Reading antibody substitutions against a YlbF family regulator

A tyrosine stood out on one helix of the target, a YlbF family regulator from Bacillota, offering an aromatic ring to pack against and a hydroxyl for hydrogen bonding. Around it lay a mostly helical site of acidic residues, lysines and nonpolar side chains. All structures and binding effects described here were predicted by computation, and none was measured in an experiment.

Target sequence: MKQLNHSLDYAKKINDYLLNLEVIKEYQKYEKIIHQDNKIIELEAKIKAYQKKIVNQKANQDENVVETIEEYQKIKNDFENHPIVVNYLYLKEEVDEILQSITSYINGQLLK

Starting antibody Fv: VH: EVTLKESGPALVKPTQTLTLTCTFSGFSLSRRGIGVGWIRQPPGKALEWLANIWSTDPKYYNPSLKNRLTISKDTSKNQVVLTMTNMDPVDTATYYCARIRYKGFDVWGQGTMVTVSS VL: DIQMTQSPSSLSASVGDRVTITCLASEDISLGLAWYQQKPGKAPKLLIYAAFNLKSGVPSRFSGSGSGTDYTLTISSLQPEDFATYYCQQSYTNLLTFGGGTKVEIK

Folding the sequences together gives this model.
């Protein structure tokens, strides 16, 4: 219990530092934008509808599933190349690298 | 420090092909969401976007200049190349390369003046 | 293809004046707008991105506002060094478009 409480105190300090980084703040802004943009919401809804259709077509051995997958891939490509999505994914990768650096440092010290 | 620099001929004859090279430093085109674009400005006129190339190799071109533009990259040399065919005197302009990110075109080269005349 | 209509094309103002430049998009660009300043003989310089956000080092007298199709750059108290041409640019699509520019002259 005491060791866990001390570890949580240090985890809170790390979290407070991370939340003040400019890249984390920018990521949070883009997360809000991506969830509010009507064209992105429409593309996501189409992606989900195609995913559901593909699952149903496979379950029913529908031979049209190949054509549906091709249409799905086109919409998925439009989504992934949308500038708002590209910017969001760039910022997400930056954030993930910071978190991975912290994890790798800690793991490296434990093996010494 | 991020820098970009344009290089290419200052004078081109009508109908010739223009080749411009953007050499950059301080960043690489190895991450999604980082790109290089080309923008031109005829003397005394507005900025005109020409093309972008992104690190994952999607390329986009100004539709009004379709079929005249080709953009490519050499990631190992930190270079982006723009080729523009069938040059005409109306294409006389300063040509810029610039880095594009979520902040827009956030770092620009100094520009290179290209004159098209006989 | 998204058209950007920038107005006015030029203006004259005195030091200390509040200056407003408008950019109208032909369709909703969801805050995908940047503002640039260009001084004579120099490359453009990014001022504002995502409609509202000042780039680091840009004076606080510059501000961006708007939504949907209508966007505005405001200079709250014009300074002599603000003599320049200003451009808006949409990046909501992958086919980028600049406005026609606004030349700001100091009286």

Numbering runs sequentially along each chain, without an antibody numbering scheme, and antibody residues are marked VH or VL. Each candidate carried one substitution and was compared with the baseline, the best design up to that point.

The first candidate, VL Y92R in CDR-L3, was predicted to be damaging. The tyrosine had hydrogen-bonded to target Asp37 and packed against that residue, Lys39, His82 and Ile84. With arginine, the complex could not be modelled confidently. A positive charge can look attractive beside an aspartate, but it probably could not replace the fit of the ring, and target Lys39 may have repelled it. The starting design remained the baseline.

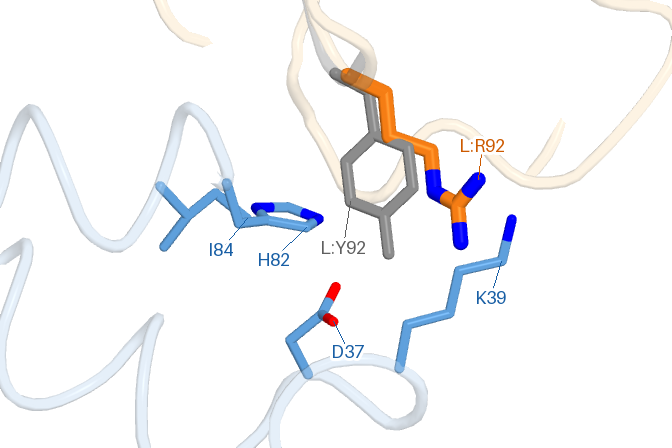
VL Y92R laid onto the earlier pose, with the old side chain gray, the new one orange, and target Asp37, Lys39, His82 and Ile84 blue. Each close-up shows one of several predicted models, with close polar atoms joined by dashes; the discussion ignores those that don't recur across predictions.

VH I34R, in CDR-H1, reduced predicted binding. Isoleucine had rested against target Tyr90, the helical tyrosine introduced above, whereas the arginine candidate had no reliable placement. A compact nonpolar side chain presumably suited that ring better than a long, charged one, and isoleucine stayed.

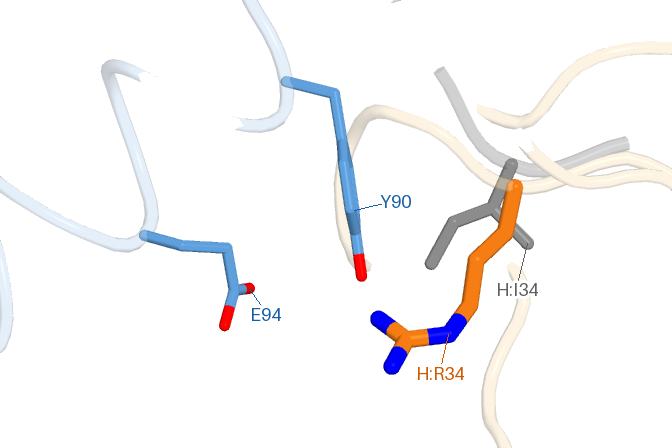
VH I34R superimposed on the earlier pose, beside target Tyr90 and Glu94.

With VL T93S in CDR-L3, the design came out behind in the prediction. Threonine had only grazed target Pro83, and the serine candidate's binding geometry was uncertain, so the contacts did not explain the loss. Threonine, whose branched side chain may have helped shape the loop, was retained.

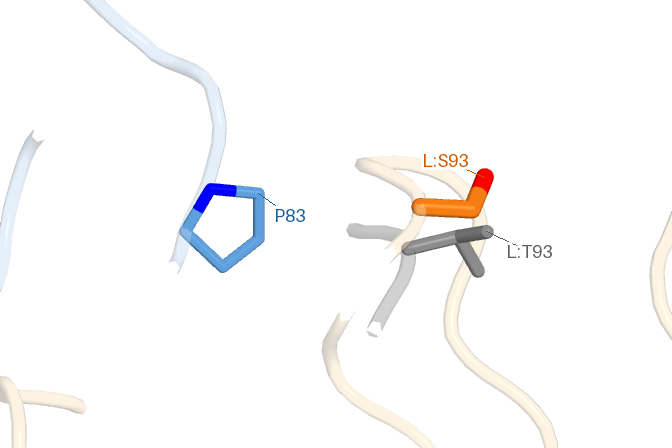
VL T93S near target Pro83.

VL S91Y, also in CDR-L3, brought a predicted gain. Serine had brushed target Pro83, and tyrosine extended that light contact to target Tyr30. Elsewhere, VH Arg31 gained a salt bridge to target Glu93, VL Asn53 replaced VL Tyr49 in hydrogen bonding to target Glu26, and VH Tyr102 lost its backbone hydrogen bond to target Tyr30. Since the new ring touched so little, the benefit may have come from this wider adjustment. The candidate became the baseline.

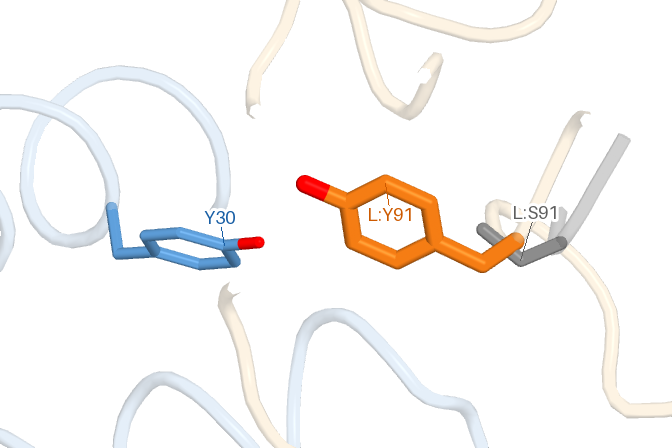
VL S91Y beside target Tyr30.

In CDR-H1, VH R31T caused a large predicted loss. Arginine had formed salt bridges with target Glu93, Glu94 and Glu97 while packing against Tyr90, Glu93 and Glu94. No dependable pose emerged with threonine. Being short and neutral, it probably lacked both the reach and the charge for this acidic stretch of helix, and it was set aside.

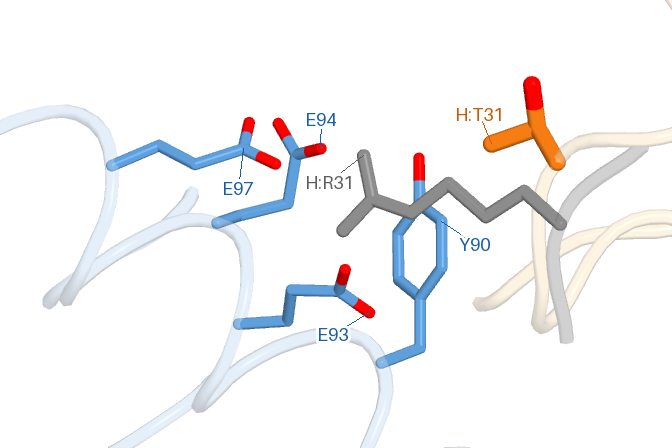
VH R31T overlaid on the earlier pose, with target Tyr90, Glu93, Glu94 and Glu97.

The CDR-H3 substitution VH Y102H was expected to reduce affinity sharply. Tyrosine had lain against target Glu26, Asn87, Tyr90 and Leu91, spanning separate helical segments, while the histidine candidate could not be placed with confidence. On this baseline, the interface may have had too little support elsewhere to accommodate a smaller, more polar ring. Tyrosine was kept.

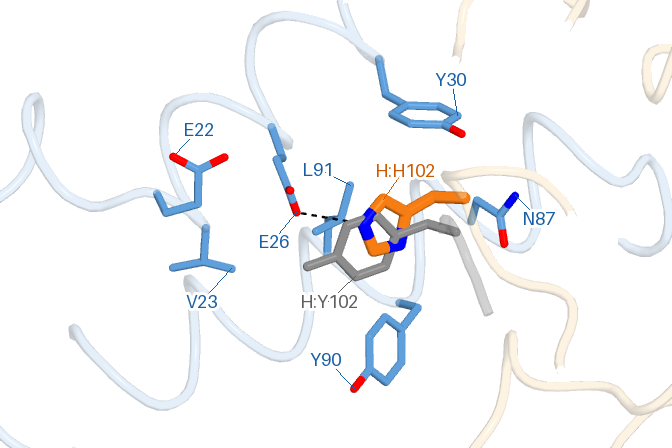
VH Y102H among target residues including Glu26, Tyr30, Asn87, Tyr90 and Leu91.

VH P58N, in CDR-H2, left predicted binding essentially unchanged. Proline's faint contact with target Asn81 became a hydrogen bond from asparagine. Such a bond can add little when both partners must give up bonds to water, which may have been the case here. The baseline did not change.

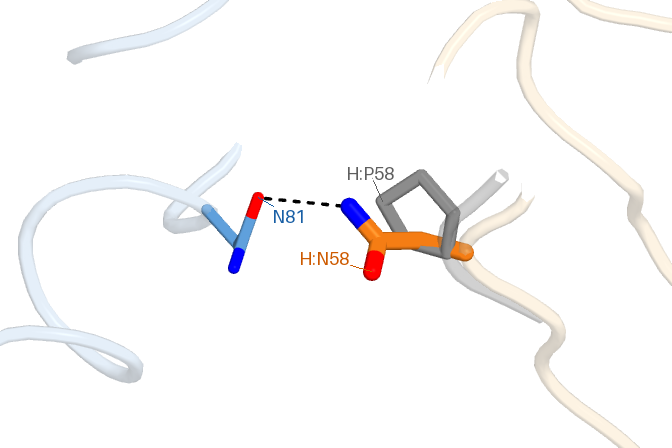
VH P58N next to target Asn81.

VL G32M, in CDR-L1, was predicted to be advantageous. Glycine had made no lasting contact, whereas methionine packed against target Tyr30, Pro83 and Ile84. Its flexible, nonpolar side chain probably covered hydrophobic surface that glycine had left open. The substitution joined VL S91Y in the baseline.

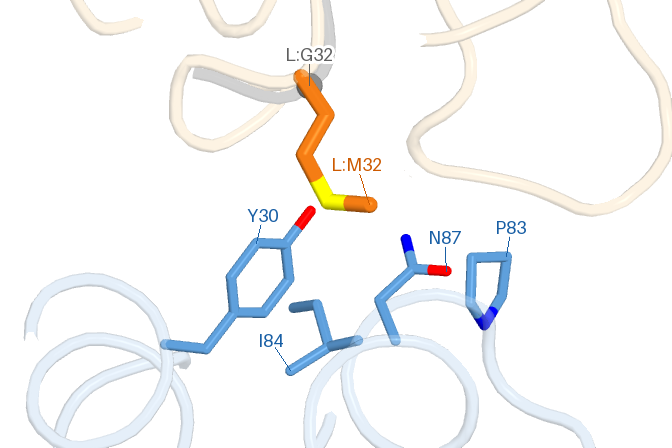
VL G32M with target Tyr30, Pro83, Ile84 and Asn87.

The candidate with VH G33L in CDR-H1 came out far behind in the prediction. This glycine had lightly touched target Val86 and Tyr90, and with leucine the binding arrangement became uncertain. There may have been no room for a side chain, or the loop may have needed a backbone shape that favors glycine. The substitution was dropped.

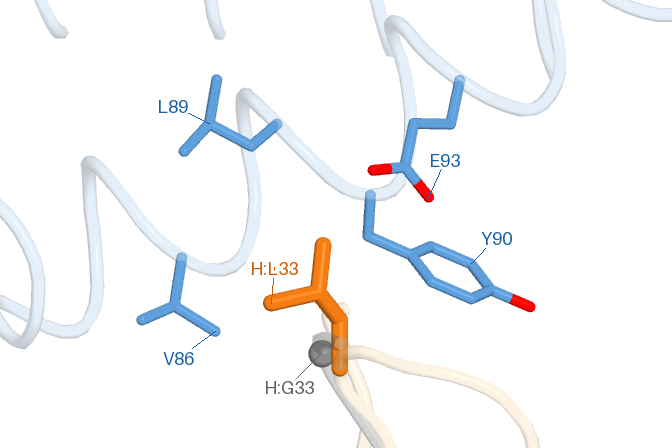
VH G33L near target Val86, Leu89, Tyr90 and Glu93.

VL F52D, in CDR-L2, improved predicted binding. Phenylalanine had lacked a consistent partner, but aspartate formed a salt bridge with target Lys29. VH Tyr102 also gained a hydrogen bond to target Glu26 and recovered its backbone bond to target Tyr30. VH Arg31 gained a hydrogen bond to the backbone of target Tyr90 while losing its bridge to Glu97, and VL Asn53 lost its bond to target Glu26. Exchanging an idle hydrophobic ring for a complementary charge was the likeliest benefit, though these shifts may have contributed. The substitution was carried into the baseline.

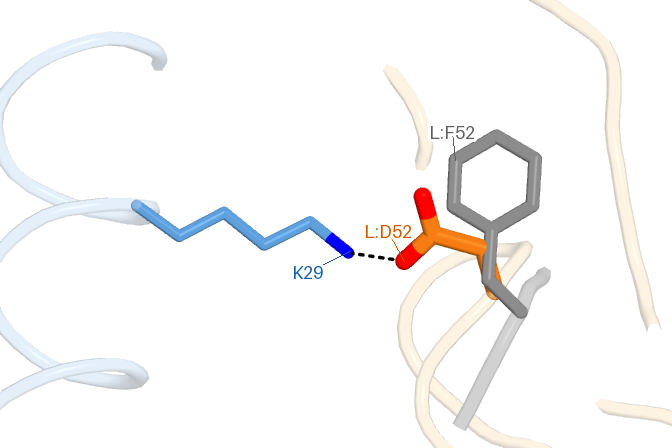
VL F52D beside target Lys29.

On this baseline, VH P58N was predicted to be tolerated. As before, asparagine hydrogen-bonded to target Asn81, which proline had only skimmed. The extra bond again brought no clear advantage, so proline stayed.

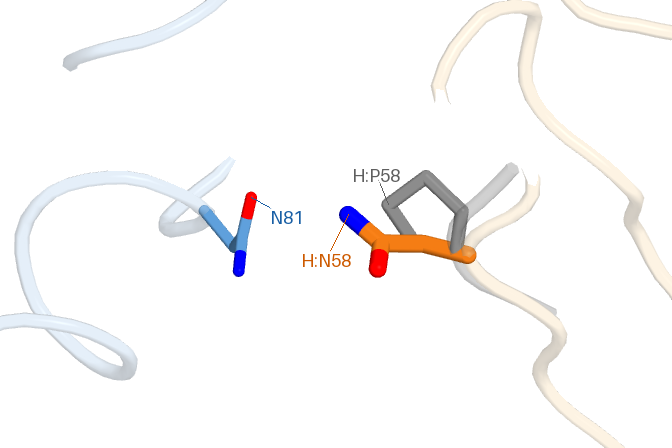
VH P58N and target Asn81.

Predicted binding with VL M32Y in CDR-L1 was about the same. Tyrosine preserved methionine's packing against target Tyr30, Pro83 and Ile84 and also reached Ile33. Target Tyr30 additionally gained packing from VL Ala50 and a hydrogen bond from VL Tyr91. Methionine had perhaps already covered the useful part of this patch, and it remained in the baseline.

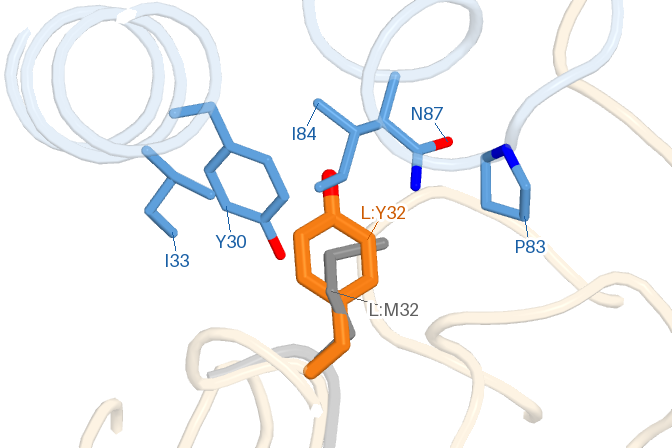
VL M32Y with target Tyr30, Ile33, Pro83, Ile84 and Asn87.

VH R101I, in CDR-H3, came out roughly level in the prediction. Arginine's hydrogen bond to target Tyr90 disappeared, and isoleucine made only glancing contact with target Asn87. That bond apparently contributed little on balance. The substitution was not carried forward.

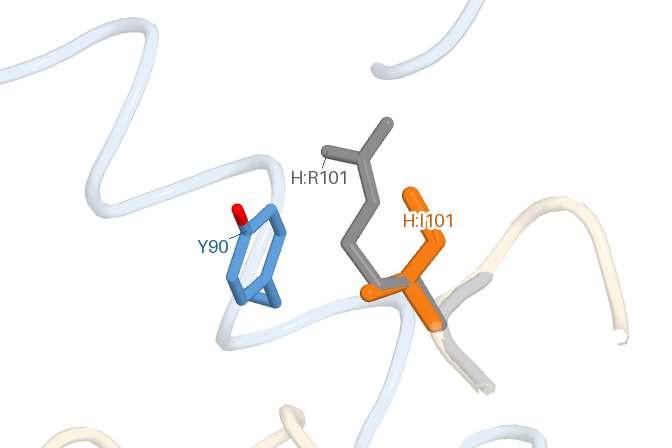
VH R101I beside target Tyr90.

VH Y102H, now on a baseline containing VL G32M and VL F52D, was predicted to be tolerated. Histidine kept tyrosine's hydrogen bond to target Glu26, its backbone bond to Tyr30 and its packing against Glu26, Asn87, Tyr90 and Leu91, and it added packing against Tyr30. VH Lys103 gained salt bridges to target Glu22 and Glu26, while VH Arg31 regained its bridge to target Glu97 and lost its bond to the Tyr90 backbone. The same substitution had earlier caused a large predicted loss. The intervening VL changes may have steadied the interface enough to accept it, although neither was isolated as the cause. The baseline kept tyrosine.

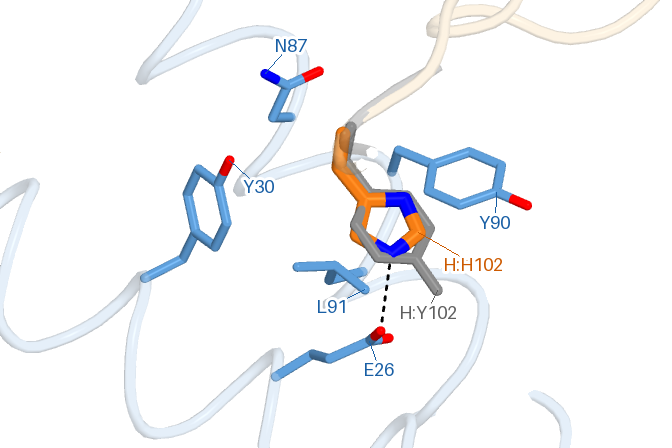
VH Y102H with target Glu26, Tyr30, Asn87, Tyr90 and Leu91.

VL M32V, in CDR-L1, gave no clear predicted gain or loss. Valine packed only against target Ile84, giving up methionine's packing against Tyr30 and Pro83. Methionine, tyrosine and valine all reached Ile84 and glycine did not, which suggested that covering this residue mattered more than side-chain size. Methionine was retained.

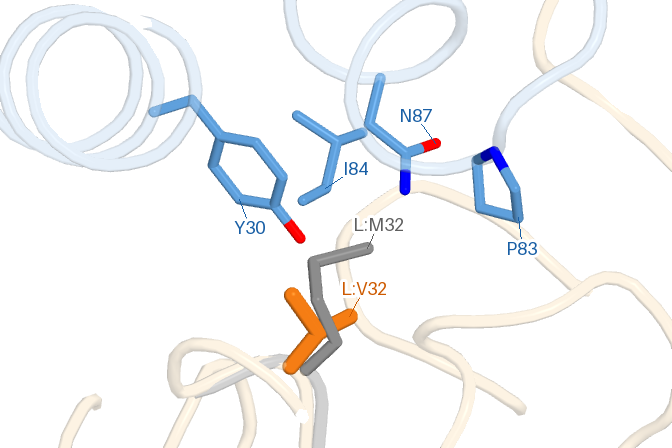
VL M32V near target Tyr30, Pro83, Ile84 and Asn87.

In CDR-L3, VL N94G was expected to reduce affinity. Asparagine had hydrogen-bonded to the backbone of target Asn81 and packed against Pro83. Glycine lost the bond and scarcely reached the proline, and VL Met32 also stopped packing against it. Removing the side chain probably cost an anchor and may have loosened the loop, so asparagine stayed.

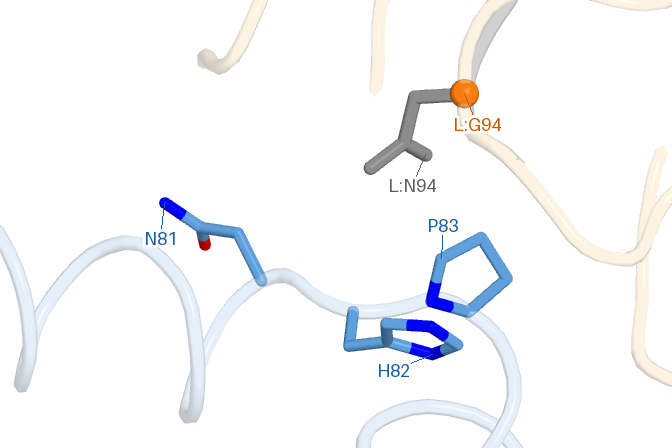
VL N94G beside target Asn81, His82 and Pro83.

With VL K55R in CDR-L2, predicted binding was effectively unchanged. Neither lysine nor arginine engaged the target consistently, and the exchange preserved the positive charge. The baseline stood.

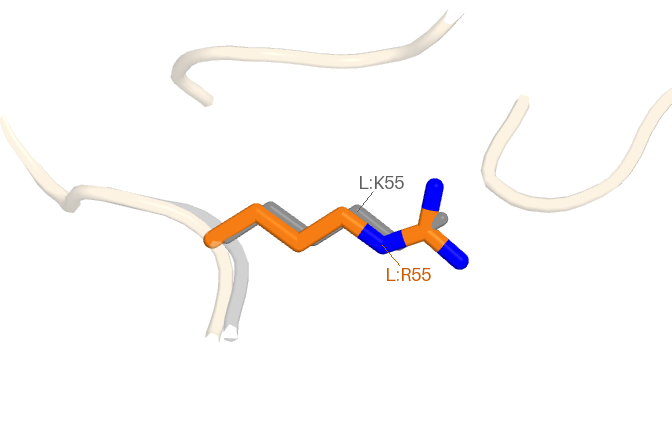
VL K55R, with no target residue close enough to be drawn.

The best design of the series combined VL S91Y, G32M and F52D with an unchanged VH, and it came out far ahead of the start in the prediction. Its interface was modelled with confidence.

Final antibody Fv: VH: EVTLKESGPALVKPTQTLTLTCTFSGFSLSRRGIGVGWIRQPPGKALEWLANIWSTDPKYYNPSLKNRLTISKDTSKNQVVLTMTNMDPVDTATYYCARIRYKGFDVWGQGTMVTVSS VL: DIQMTQSPSSLSASVGDRVTITCLASEDISLMLAWYQQKPGKAPKLLIYAADNLKSGVPSRFSGSGSGTDYTLTISSLQPEDFATYYCQQYYTNLLTFGGGTKVEIK

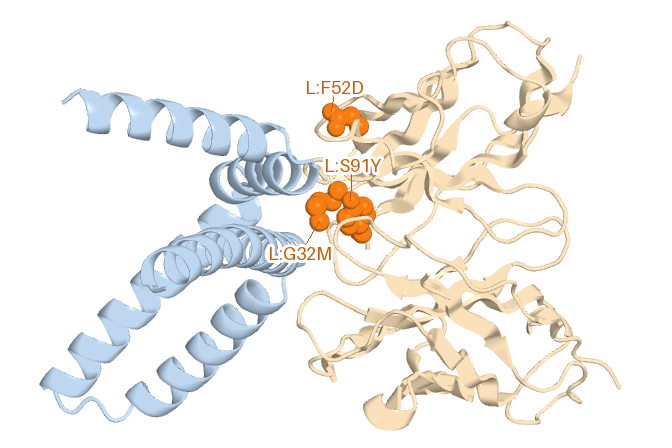
The whole final complex, with the target pale blue, the antibody pale orange, and the side chains that differ from the start as orange spheres.

Overall, the predictions favored a binder that matched the target's charges locally. VH position 31 called for a long, positive side chain facing target Glu93 and Glu94, and VL position 52 for an acidic one facing target Lys29. Packing and hydrogen bonds carried much of the rest: VH Ile34 against target Tyr90, the aromatic VL Tyr92 among target Asp37, Lys39, His82 and Ile84, and VL Asn94 at the backbone of target Asn81.

At VL position 32, the predictions favored hydrophobic contact with target Ile84, with methionine, tyrosine and valine serving about equally. They preferred tyrosine at VL position 91 and threonine at VL position 93 over serine. At VH position 102, tyrosine was the safer ring, since histidine matched it only on the improved baseline. The changes they discouraged were arginine at VH position 34 or VL position 92, a short neutral residue at VH position 31, bulk at VH Gly33, and removal of the VL Asn94 side chain. Extra contacts alone, as with VH P58N and VL M32Y, were not enough to improve predicted binding.